# A nanobody against Erythrobacter glutathione peroxidase

The site on this Erythrobacter glutathione peroxidase posed a problem of mixed chemistry. Aliphatic side chains from strands and a helix lay close to acidic groups, amides and exposed loops, so a binder had to cover nonpolar surface while accommodating its polar neighbours.

Target sequence: MSDEKSNDVPPDHLSVNPRSPAFDAEVLQRGVGIRFKDRVRTDIEEYSISEGWVRVQAGKTVDRKGQPLTIKLTGPVEAWYEDLGDNPPVAKKE

Starting nanobody (VHH): QVQLVESGGGLVQAGDSLRLSCAASGRTVNLALAGWFRQALGKEREFVAVILIRYGSPYYTDSVKGRFTISRDNAKNTVYLQMNSLKPEDTAVYYCARDEYRISLTLFLPKSFDYWGQGTQVTVSS

Here is the predicted structure of the unmutated complex.
Amino acid sequence: MSDEKSNDVPPDHLSVNPRSPAFDAEVLQRGVGIRFKDRVRTDIEEYSISEGWVRVQAGKTVDRKGQPLTIKLTGPVEAWYEDLGDNPPVAKKE
Amino acid sequence: QVQLVESGGGLVQAGDSLRLSCAASGRTVNLALAGWFRQALGKEREFVAVILIRYGSPYYTDSVKGRFTISRDNAKNTVYLQMNSLKPEDTAVYYCARDEYRISLTLFLPKSFDYWGQGTQVTVSS
Repeated sequence: MSDEKSNDVPPDHLSVNPRSPAFDAEVLQRGVGIRFKDRVRTDIEEYSISEGWVRVQAGKTVDRKGQPLTIKLTGPVEAWYEDLGDNPPVAKKE
Repeated sequence: QVQLVESGGGLVQAGDSLRLSCAASGRTVNLALAGWFRQALGKEREFVAVILIRYGSPYYTDSVKGRFTISRDNAKNTVYLQMNSLKPEDTAVYYCARDEYRISLTLFLPKSFDYWGQGTQVTVSS
């Protein structure tokens, strides 16, 4: 039972893909920061904290439709809202 | 380098329409995001509309849904914002913005955009 500020963290699963069930425009408008494998990343398009993965664009490689390929990378994920200033609450796997 | 030039702003009355244009000049780059932001006096720059090029999907802030439409014309390298049913609350400087190559979980925030126009004023009187 944390206070409301310590519980103000991003959802477990979030995607930039508007067709994904994990797309959430209100969450994305706040901006979500990601630490993956203990490093802050600025290239993450999707993540799952409970499942332990992120999705990133695979360089400049494209699929048959000319769209960028993406890949999953497995590892620990932490997430926070970018609109909370310094030391925001962090979502991570327990 | 890409240079962005907005046009189409002006002074209008509530209920009027305006169409903003954002022409890009310079070398064609991989376009990942194109969008419009606005900044009212005394406020921070806020997201209005963004098109996610990979998905072909437009996205709008709640206060403009149903009234504003973002579109683009690849042949002219131009992005538009059609603004209908304008309200005094829409008064702001409107900026077009673009980002190349990547999108991320901060895609609706200004910091995700590397290229910006100089802005065009839209003033809506009651």

Nothing was measured in the lab: structures and outcomes alike were computed. Residues were numbered sequentially along each chain, without an antibody numbering scheme. Each mutant was built from and compared with the incumbent, the best design up to that point, and all mutations were in the binder.

## R54L/S104I

In CDR2, Arg54 formed a salt bridge with target Glu45, hydrogen-bonded to Gln57 and lay against Gln67 and Pro68. In CDR3, Ser104 only grazed target Val16, Thr42 and Ile44. Set against the incumbent, the R54L/S104I mutant was predicted to be far inferior. No reliable pose emerged. Leucine could not replace the salt bridge, and isoleucine may have crowded the CDR3 loop, but the two effects could not be separated.

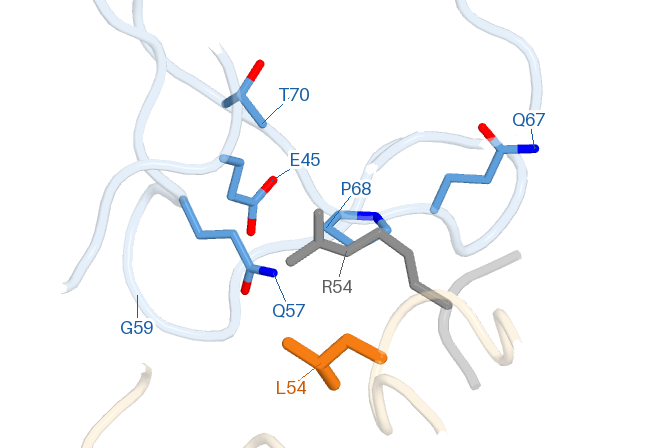
R54L near target Glu45, Gln57 and Pro68, with the old side chain gray, the new one orange and target residues blue. Throughout, dashed lines are the polar contacts of just the one model drawn; the text goes by what most predictions agree on, which may be fewer bonds.

## Y55D/S57R

Both positions lay in CDR2, where Tyr55 rested on the target's Asn17 and Pro18 and Ser57 brushed Pro18. The mutant was expected to bind far less avidly than the incumbent. It could not be placed with confidence. Aspartate removed a ring from the proline and may have brought negative charge near target Glu45, though the bulky arginine could also have been responsible.

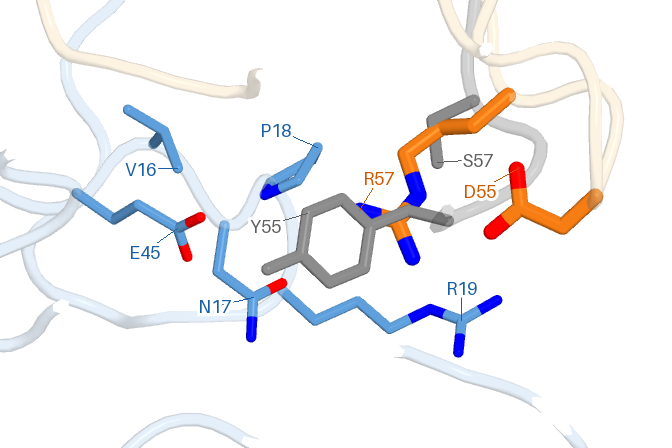
Y55D/S57R laid onto the incumbent's pose, near target Asn17, Pro18, Arg19 and Glu45.

## Y55G/L105E

This pair changed Tyr55, on the target's Asn17–Pro18 loop, and Leu105 of CDR3. The leucine sat in a pocket formed by target Leu14, Leu28, Val32, Ile34, Ile44, Glu45 and Tyr47, and its backbone hydrogen-bonded to those of Val32 and Ile44. The prediction for Y55G/L105E: a far worse binder. Its pose was uncertain. Burying a carboxylate in a mostly nonpolar pocket beside Glu45 was probably costly, as may have been the loss of the tyrosine ring.

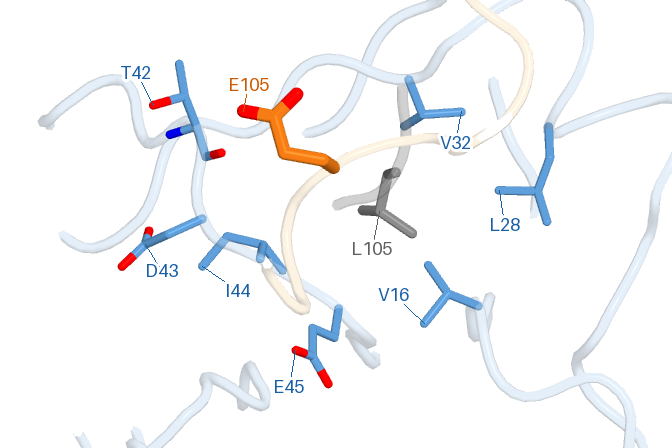
L105E laid onto the incumbent's pose, among target Leu28, Val32, Ile44 and Glu45.

## R102K/K111T

In CDR3, Arg102 lay against target Asp43, and Lys111 formed a salt bridge with target Glu82. Predicted binding after R102K/K111T was much weaker. Neither new residue held a steady contact, although binder Tyr55 and Leu107 both reached target Val16 and Tyr55 hydrogen-bonded to Glu45. Losing the Glu82 salt bridge was a plausible cause, but it was not tested alone.

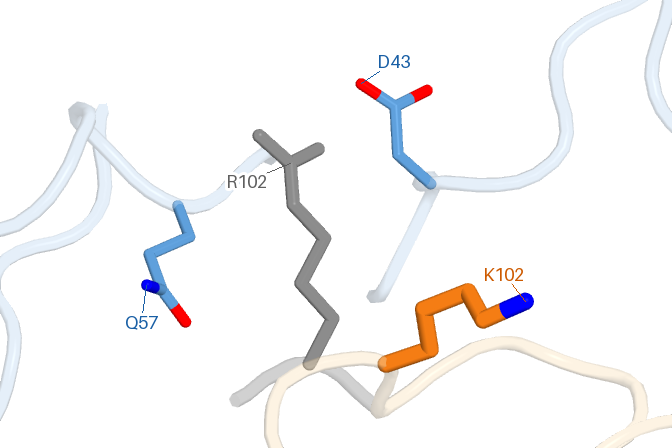
R102K beside target Asp43 and Gln57.

## K111R

Here only Lys111, the partner of target Glu82, was replaced. Taken on its own, K111R appeared to disfavor binding in the prediction. Arginine kept the salt bridge and also packed against Glu82, while binder Tyr101 lost contact with target Lys60. The local contacts did not explain the drop, but keeping the charge was evidently not enough.

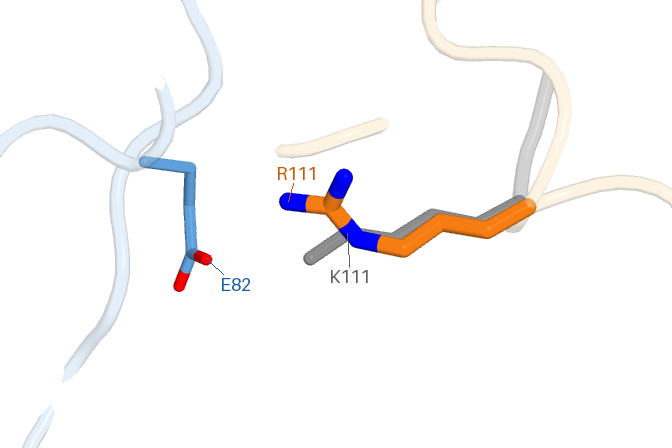
K111R beside target Glu82.

## Y55K/F108Y

Tyr55 covered target Asn17 and Pro18, while Phe108 of CDR3 lay on Leu28 and Gln29 of the target helix. Compared with the incumbent, this mutant's predicted binding was far poorer. The model settled on no dependable pose. Lysine offered no flat face to Pro18, and the hydroxyl added at 108 may have lacked room or a partner; either could have mattered.

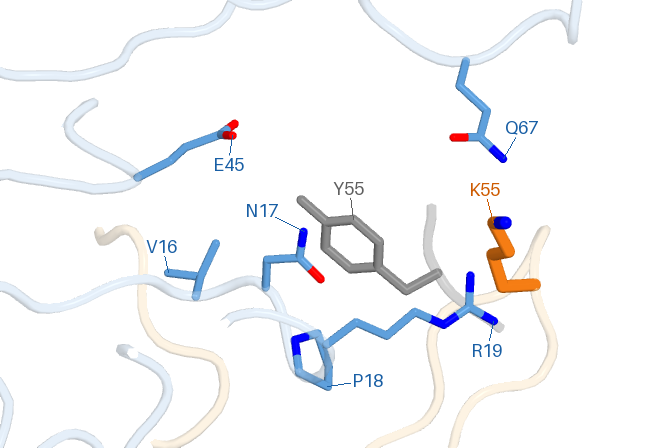
Y55K laid onto the incumbent's pose, near target Asn17, Pro18, Arg19 and Glu45.

## Y101F

Tyr101 of CDR3 leaned on target Lys60, and this mutation removed only its hydroxyl. The mutant was expected to bind about as well as the incumbent, which stayed in place. Phenylalanine kept the Lys60 contact and showed a backbone hydrogen bond to target Gln57. The ring seemed sufficient for packing along the lysine.

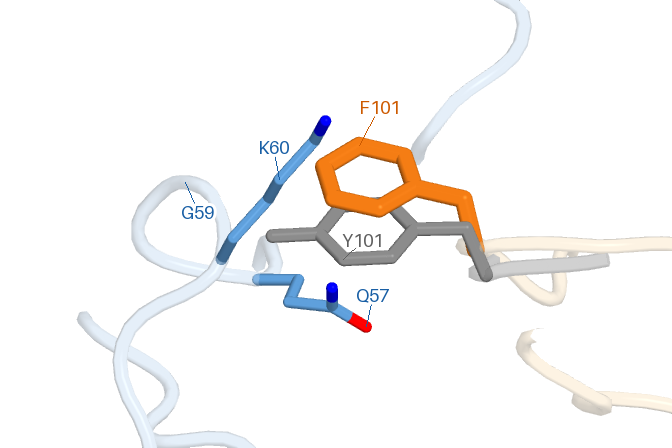
Y101F near target Gln57, Gly59 and Lys60.

## I103W

Ile103 of CDR3 was in contact with target Val16 and Glu45. The modelled result of I103W: a much worse binder. Tryptophan lost both contacts and only skimmed target Thr42, Asp43, Ile44 and Gln57. Binder Leu105 also left Glu45, while Tyr59 and Phe108 picked up target Pro18 and Ala25, respectively. The indole was probably too large for the space isoleucine had filled.

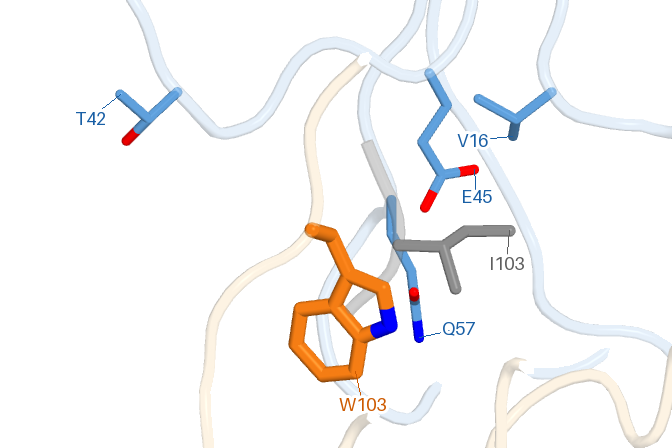
I103W among target Val16, Thr42, Glu45 and Gln57.

## L105W

Leu105 occupied the pocket lined by target Leu28, Val32, Ile34 and Ile44. Computed binding after L105W was far weaker. No trustworthy pose was found. Because tryptophan is also hydrophobic, size and shape were the likely trouble: an oversized side chain could have pulled the backbone away from its hydrogen bonds to target Val32 and Ile44.

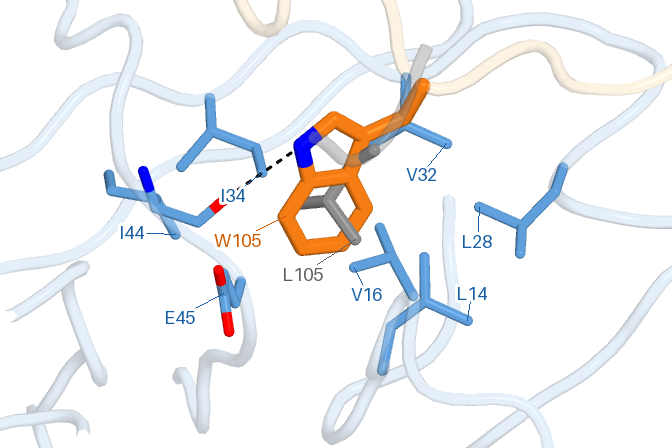
L105W with target Leu14, Leu28, Val32, Ile34 and Ile44.

## S57W/Y59L

In CDR2, Ser57 made slight contact with target Pro18, and Tyr59 packed against target Phe23. Taken together, the mutations appeared to disfavor predicted binding strongly. Trp57 settled on Pro18 and binder Leu105 reached target Val16, but Leu59 hardly met Phe23. The lost aromatic pairing may have outweighed the gains, unless the tryptophan was itself disruptive.

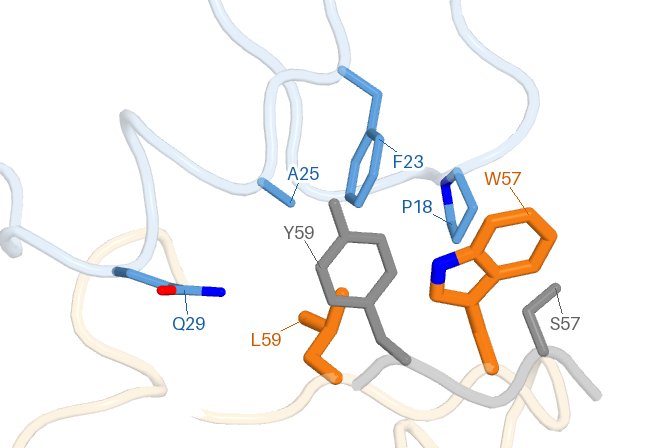
S57W/Y59L near target Pro18, Phe23, Ala25 and Gln29.

## S104V/K111Y

Ser104 lightly touched target Val16, Thr42 and Ile44, and Lys111 paired with target Glu82. Against the incumbent, the mutant was computed to be greatly inferior. Its placement was unreliable. As in R54L/S104I, a β-branched residue at 104 came together with the loss of a salt bridge, so the tolerance of position 104 remained unknown.

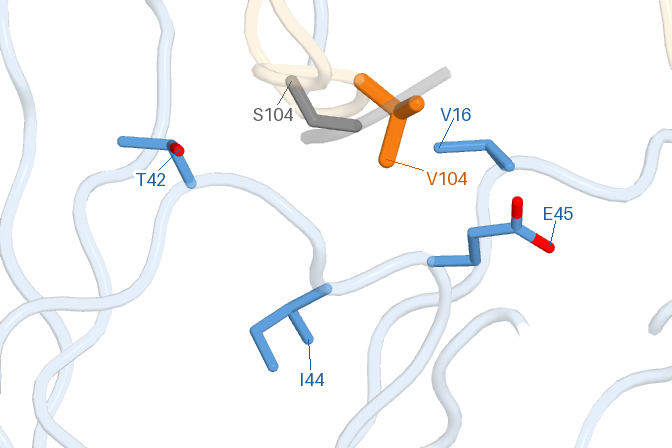
S104V near target Val16, Thr42, Ile44 and Glu45.

## L105Y/L107F

Leu105 filled the target's nonpolar pocket, and nearby Leu107 touched target Leu28. This mutant was predicted to bind much less tightly than the incumbent. No convincing complex formed in the model. The result matched L105W in suggesting that the pocket had no room for a large ring, although Phe107 may have contributed.

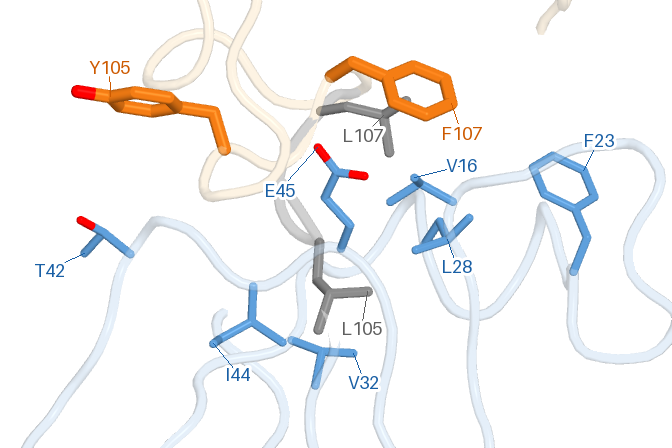
L105Y/L107F laid onto the incumbent's pose, near target Val16, Leu28, Val32 and Ile44.

## Y101R/L109R

Tyr101 rested on target Lys60, and Leu109 of CDR3 on target Gly31 and Glu82. The forecast for Y101R/L109R: a far poorer binder. Arg101 found no stable partner, while Arg109 shifted to target Gln29 and Arg30 and hydrogen-bonded to the Arg30 backbone. Elsewhere, binder Tyr55 bonded to target Glu45, Thr106 reached Gly31, and Leu105 traded Glu45 for Val16. Both arginines had been placed near basic target residues, so repulsion may have played a part.

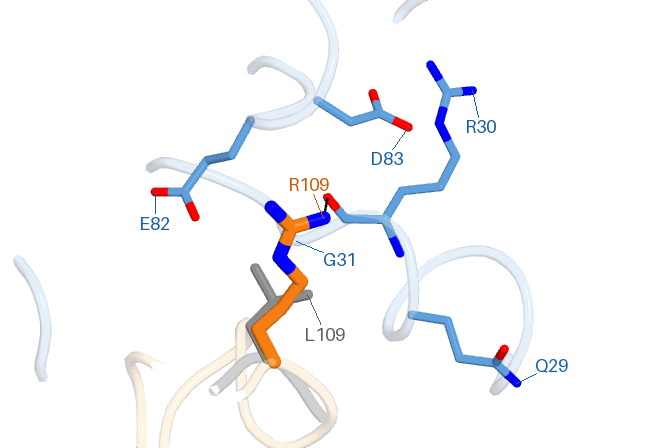
L109R near target Gln29, Arg30, Gly31 and Glu82.

## R54N/Y101T

Arg54 engaged target Glu45, Gln57, Gln67 and Pro68, while Tyr101 lay along target Lys60. Modelled binding after R54N/Y101T was much weaker. Asn54 kept only Pro68, and Thr101 merely brushed Gln57. Target Glu45 gained a hydrogen bond from binder Tyr55 but lost its contact with Leu105. Both replacements seemed too short to reach the former partners, and asparagine lacked the charge as well.

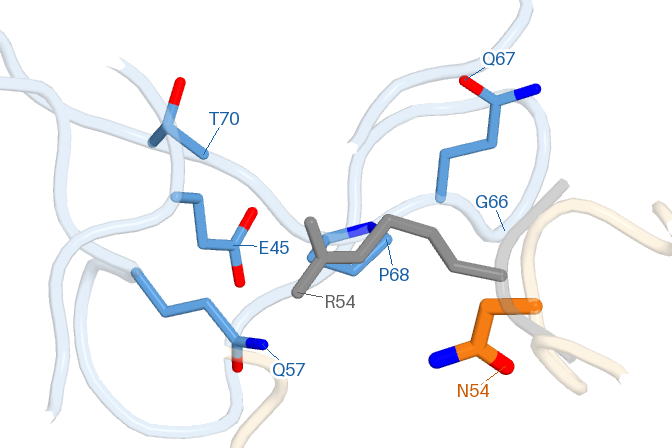
R54N near target Glu45, Gln57, Gln67 and Pro68.

## Y55W

Tyr55 had been in contact with Asn17 and Pro18 of the target loop. By itself, Y55W appeared to favor predicted binding, and the mutant became the incumbent. Tryptophan spread across target Val16, Asn17, Pro18 and Arg19 and hydrogen-bonded to Asn17. The broader ring and the added polar contact probably suited this exposed loop. The gain came even though binder Arg54 lost its hydrogen bond to target Gln57 and Leu105 its contact with Glu45.

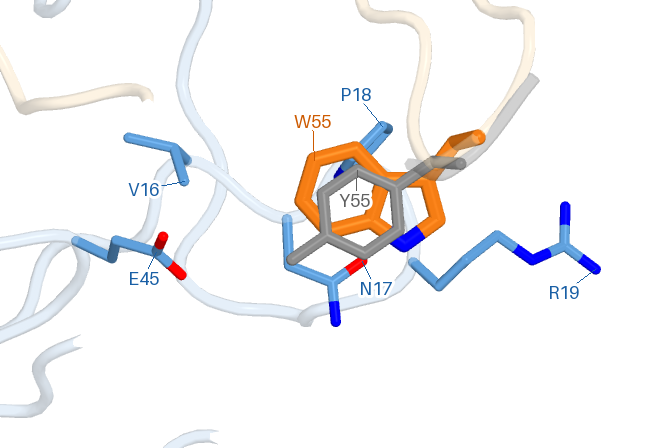
Y55W with target Val16, Asn17, Pro18 and Arg19.

## R102Y/L107P

On the Y55W background, Arg102 touched target Asp43 and Leu107 touched target Leu28. Set against the incumbent, this mutant was predicted to be superior, and both mutations were carried forward. Tyr102 packed against target Gln57, Pro107 spanned Val16 and Leu28, and binder Leu105 regained Glu45. Proline may have stiffened CDR3 in a favorable shape, and tyrosine offered a flat face to the glutamine, but neither could be credited alone.

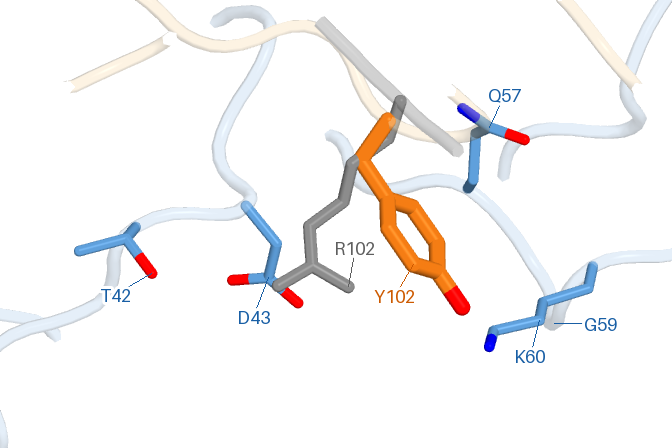
R102Y near target Asp43, Gln57 and Lys60.

## F108W

Phe108 lay against Leu28 and Gln29 on the target helix. The F108W mutant was expected to bind far less avidly than the incumbent. Tryptophan kept both contacts, and binder Tyr102 added one with target Asp43, so the contacts did not account for the loss. The larger ring may simply have fitted less well.

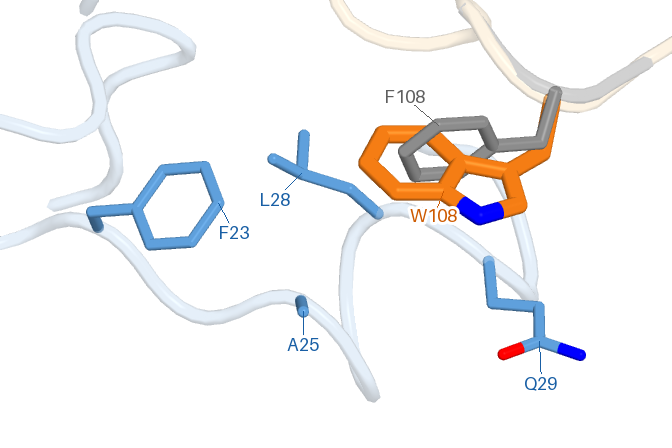
F108W near target Phe23, Ala25, Leu28 and Gln29.

## Y101T/P107Y

In the incumbent, Tyr101 touched target Lys60 and made a backbone hydrogen bond to Gln57, while Pro107 sat on target Val16 and Leu28. The computed verdict on Y101T/P107Y: a much worse binder. Neither replacement stayed in contact with the target, and binder Ile103 lost Glu45. Removing the ring at 101, or replacing the compact proline with a bulky residue, could have unsettled the loop.

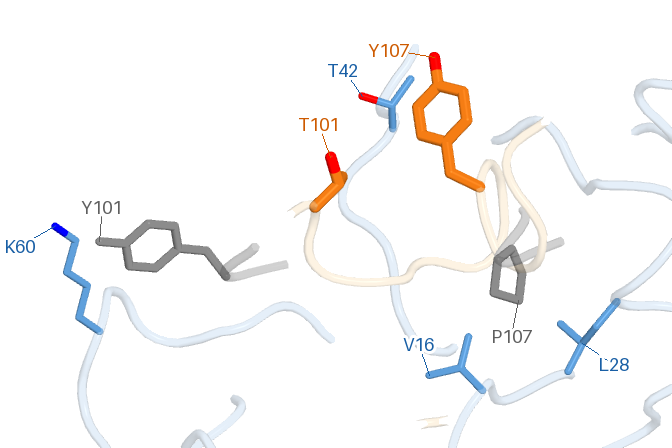
Y101T/P107Y near target Val16, Leu28, Thr42 and Lys60.

## I103S

Ile103 still packed against target Val16 and Glu45. Predicted binding after I103S was far weaker. Serine only grazed target Thr42, Asp43 and Ile44. Binder Trp55 lost its hydrogen bond to Asn17, and Tyr101 lost both Gln57 and Lys60. New contacts from binder Arg54 to Gln57 and Ser57 to Pro18 did not compensate. Together with I103W, this suggested that the position needed a nonpolar side chain of about isoleucine's size.

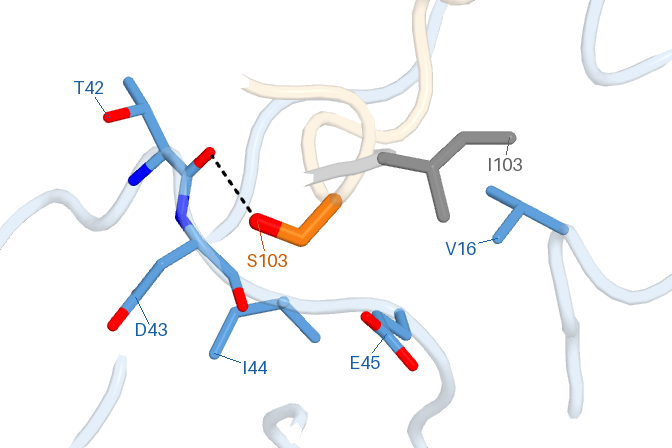
I103S near target Val16, Thr42, Asp43, Ile44 and Glu45.

## Y55W/R102Y/L107P

The best design overall carried these three mutations. It had a confidently modelled interface and was predicted to bind far better than the starting nanobody.

Final sequence: QVQLVESGGGLVQAGDSLRLSCAASGRTVNLALAGWFRQALGKEREFVAVILIRWGSPYYTDSVKGRFTISRDNAKNTVYLQMNSLKPEDTAVYYCARDEYYISLTPFLPKSFDYWGQGTQVTVSS

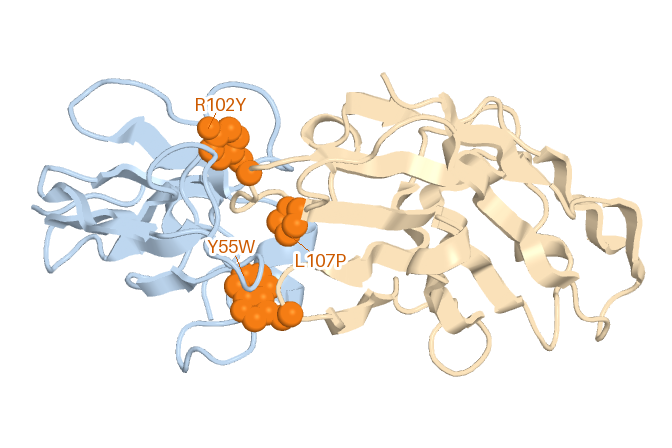
The final complex, with the target pale blue, the binder pale orange and the side chains that differ from the start as orange spheres.

## What the target wanted from a binder

The predictions favored an aliphatic core in CDR3. Binder Leu105 filled the target's nonpolar pocket, with backbone hydrogen bonds to Val32 and Ile44, and binder Ile103 covered Val16 and Glu45. Tryptophan was strongly disfavored at both positions, as was serine at 103. Mutants with glutamate or tyrosine at 105 also fared badly, though each carried a second mutation.

Around that core, the predictions favored rings matched to each surface. These were tryptophan at binder position 55 over the target's Val16–Arg19 loop, tyrosine or phenylalanine at 101 along Lys60, and phenylalanine in preference to tryptophan at 108 on the helix. Tyr102 and Pro107 were favored as a pair. The best design also kept binder Tyr59 on target Phe23 and framework Phe47 on Gln29, the latter never varied.

Two salt bridges completed the interface, from binder Arg54 to target Glu45 and from binder Lys111 to target Glu82. Every mutant lacking one was predicted to bind far worse, although all had another change, and even arginine at 111 was disfavored. The predictions thus argued against removing these charges, stripping rings from 55, 59 or 101, or adding bulk at 103, 105 and 108.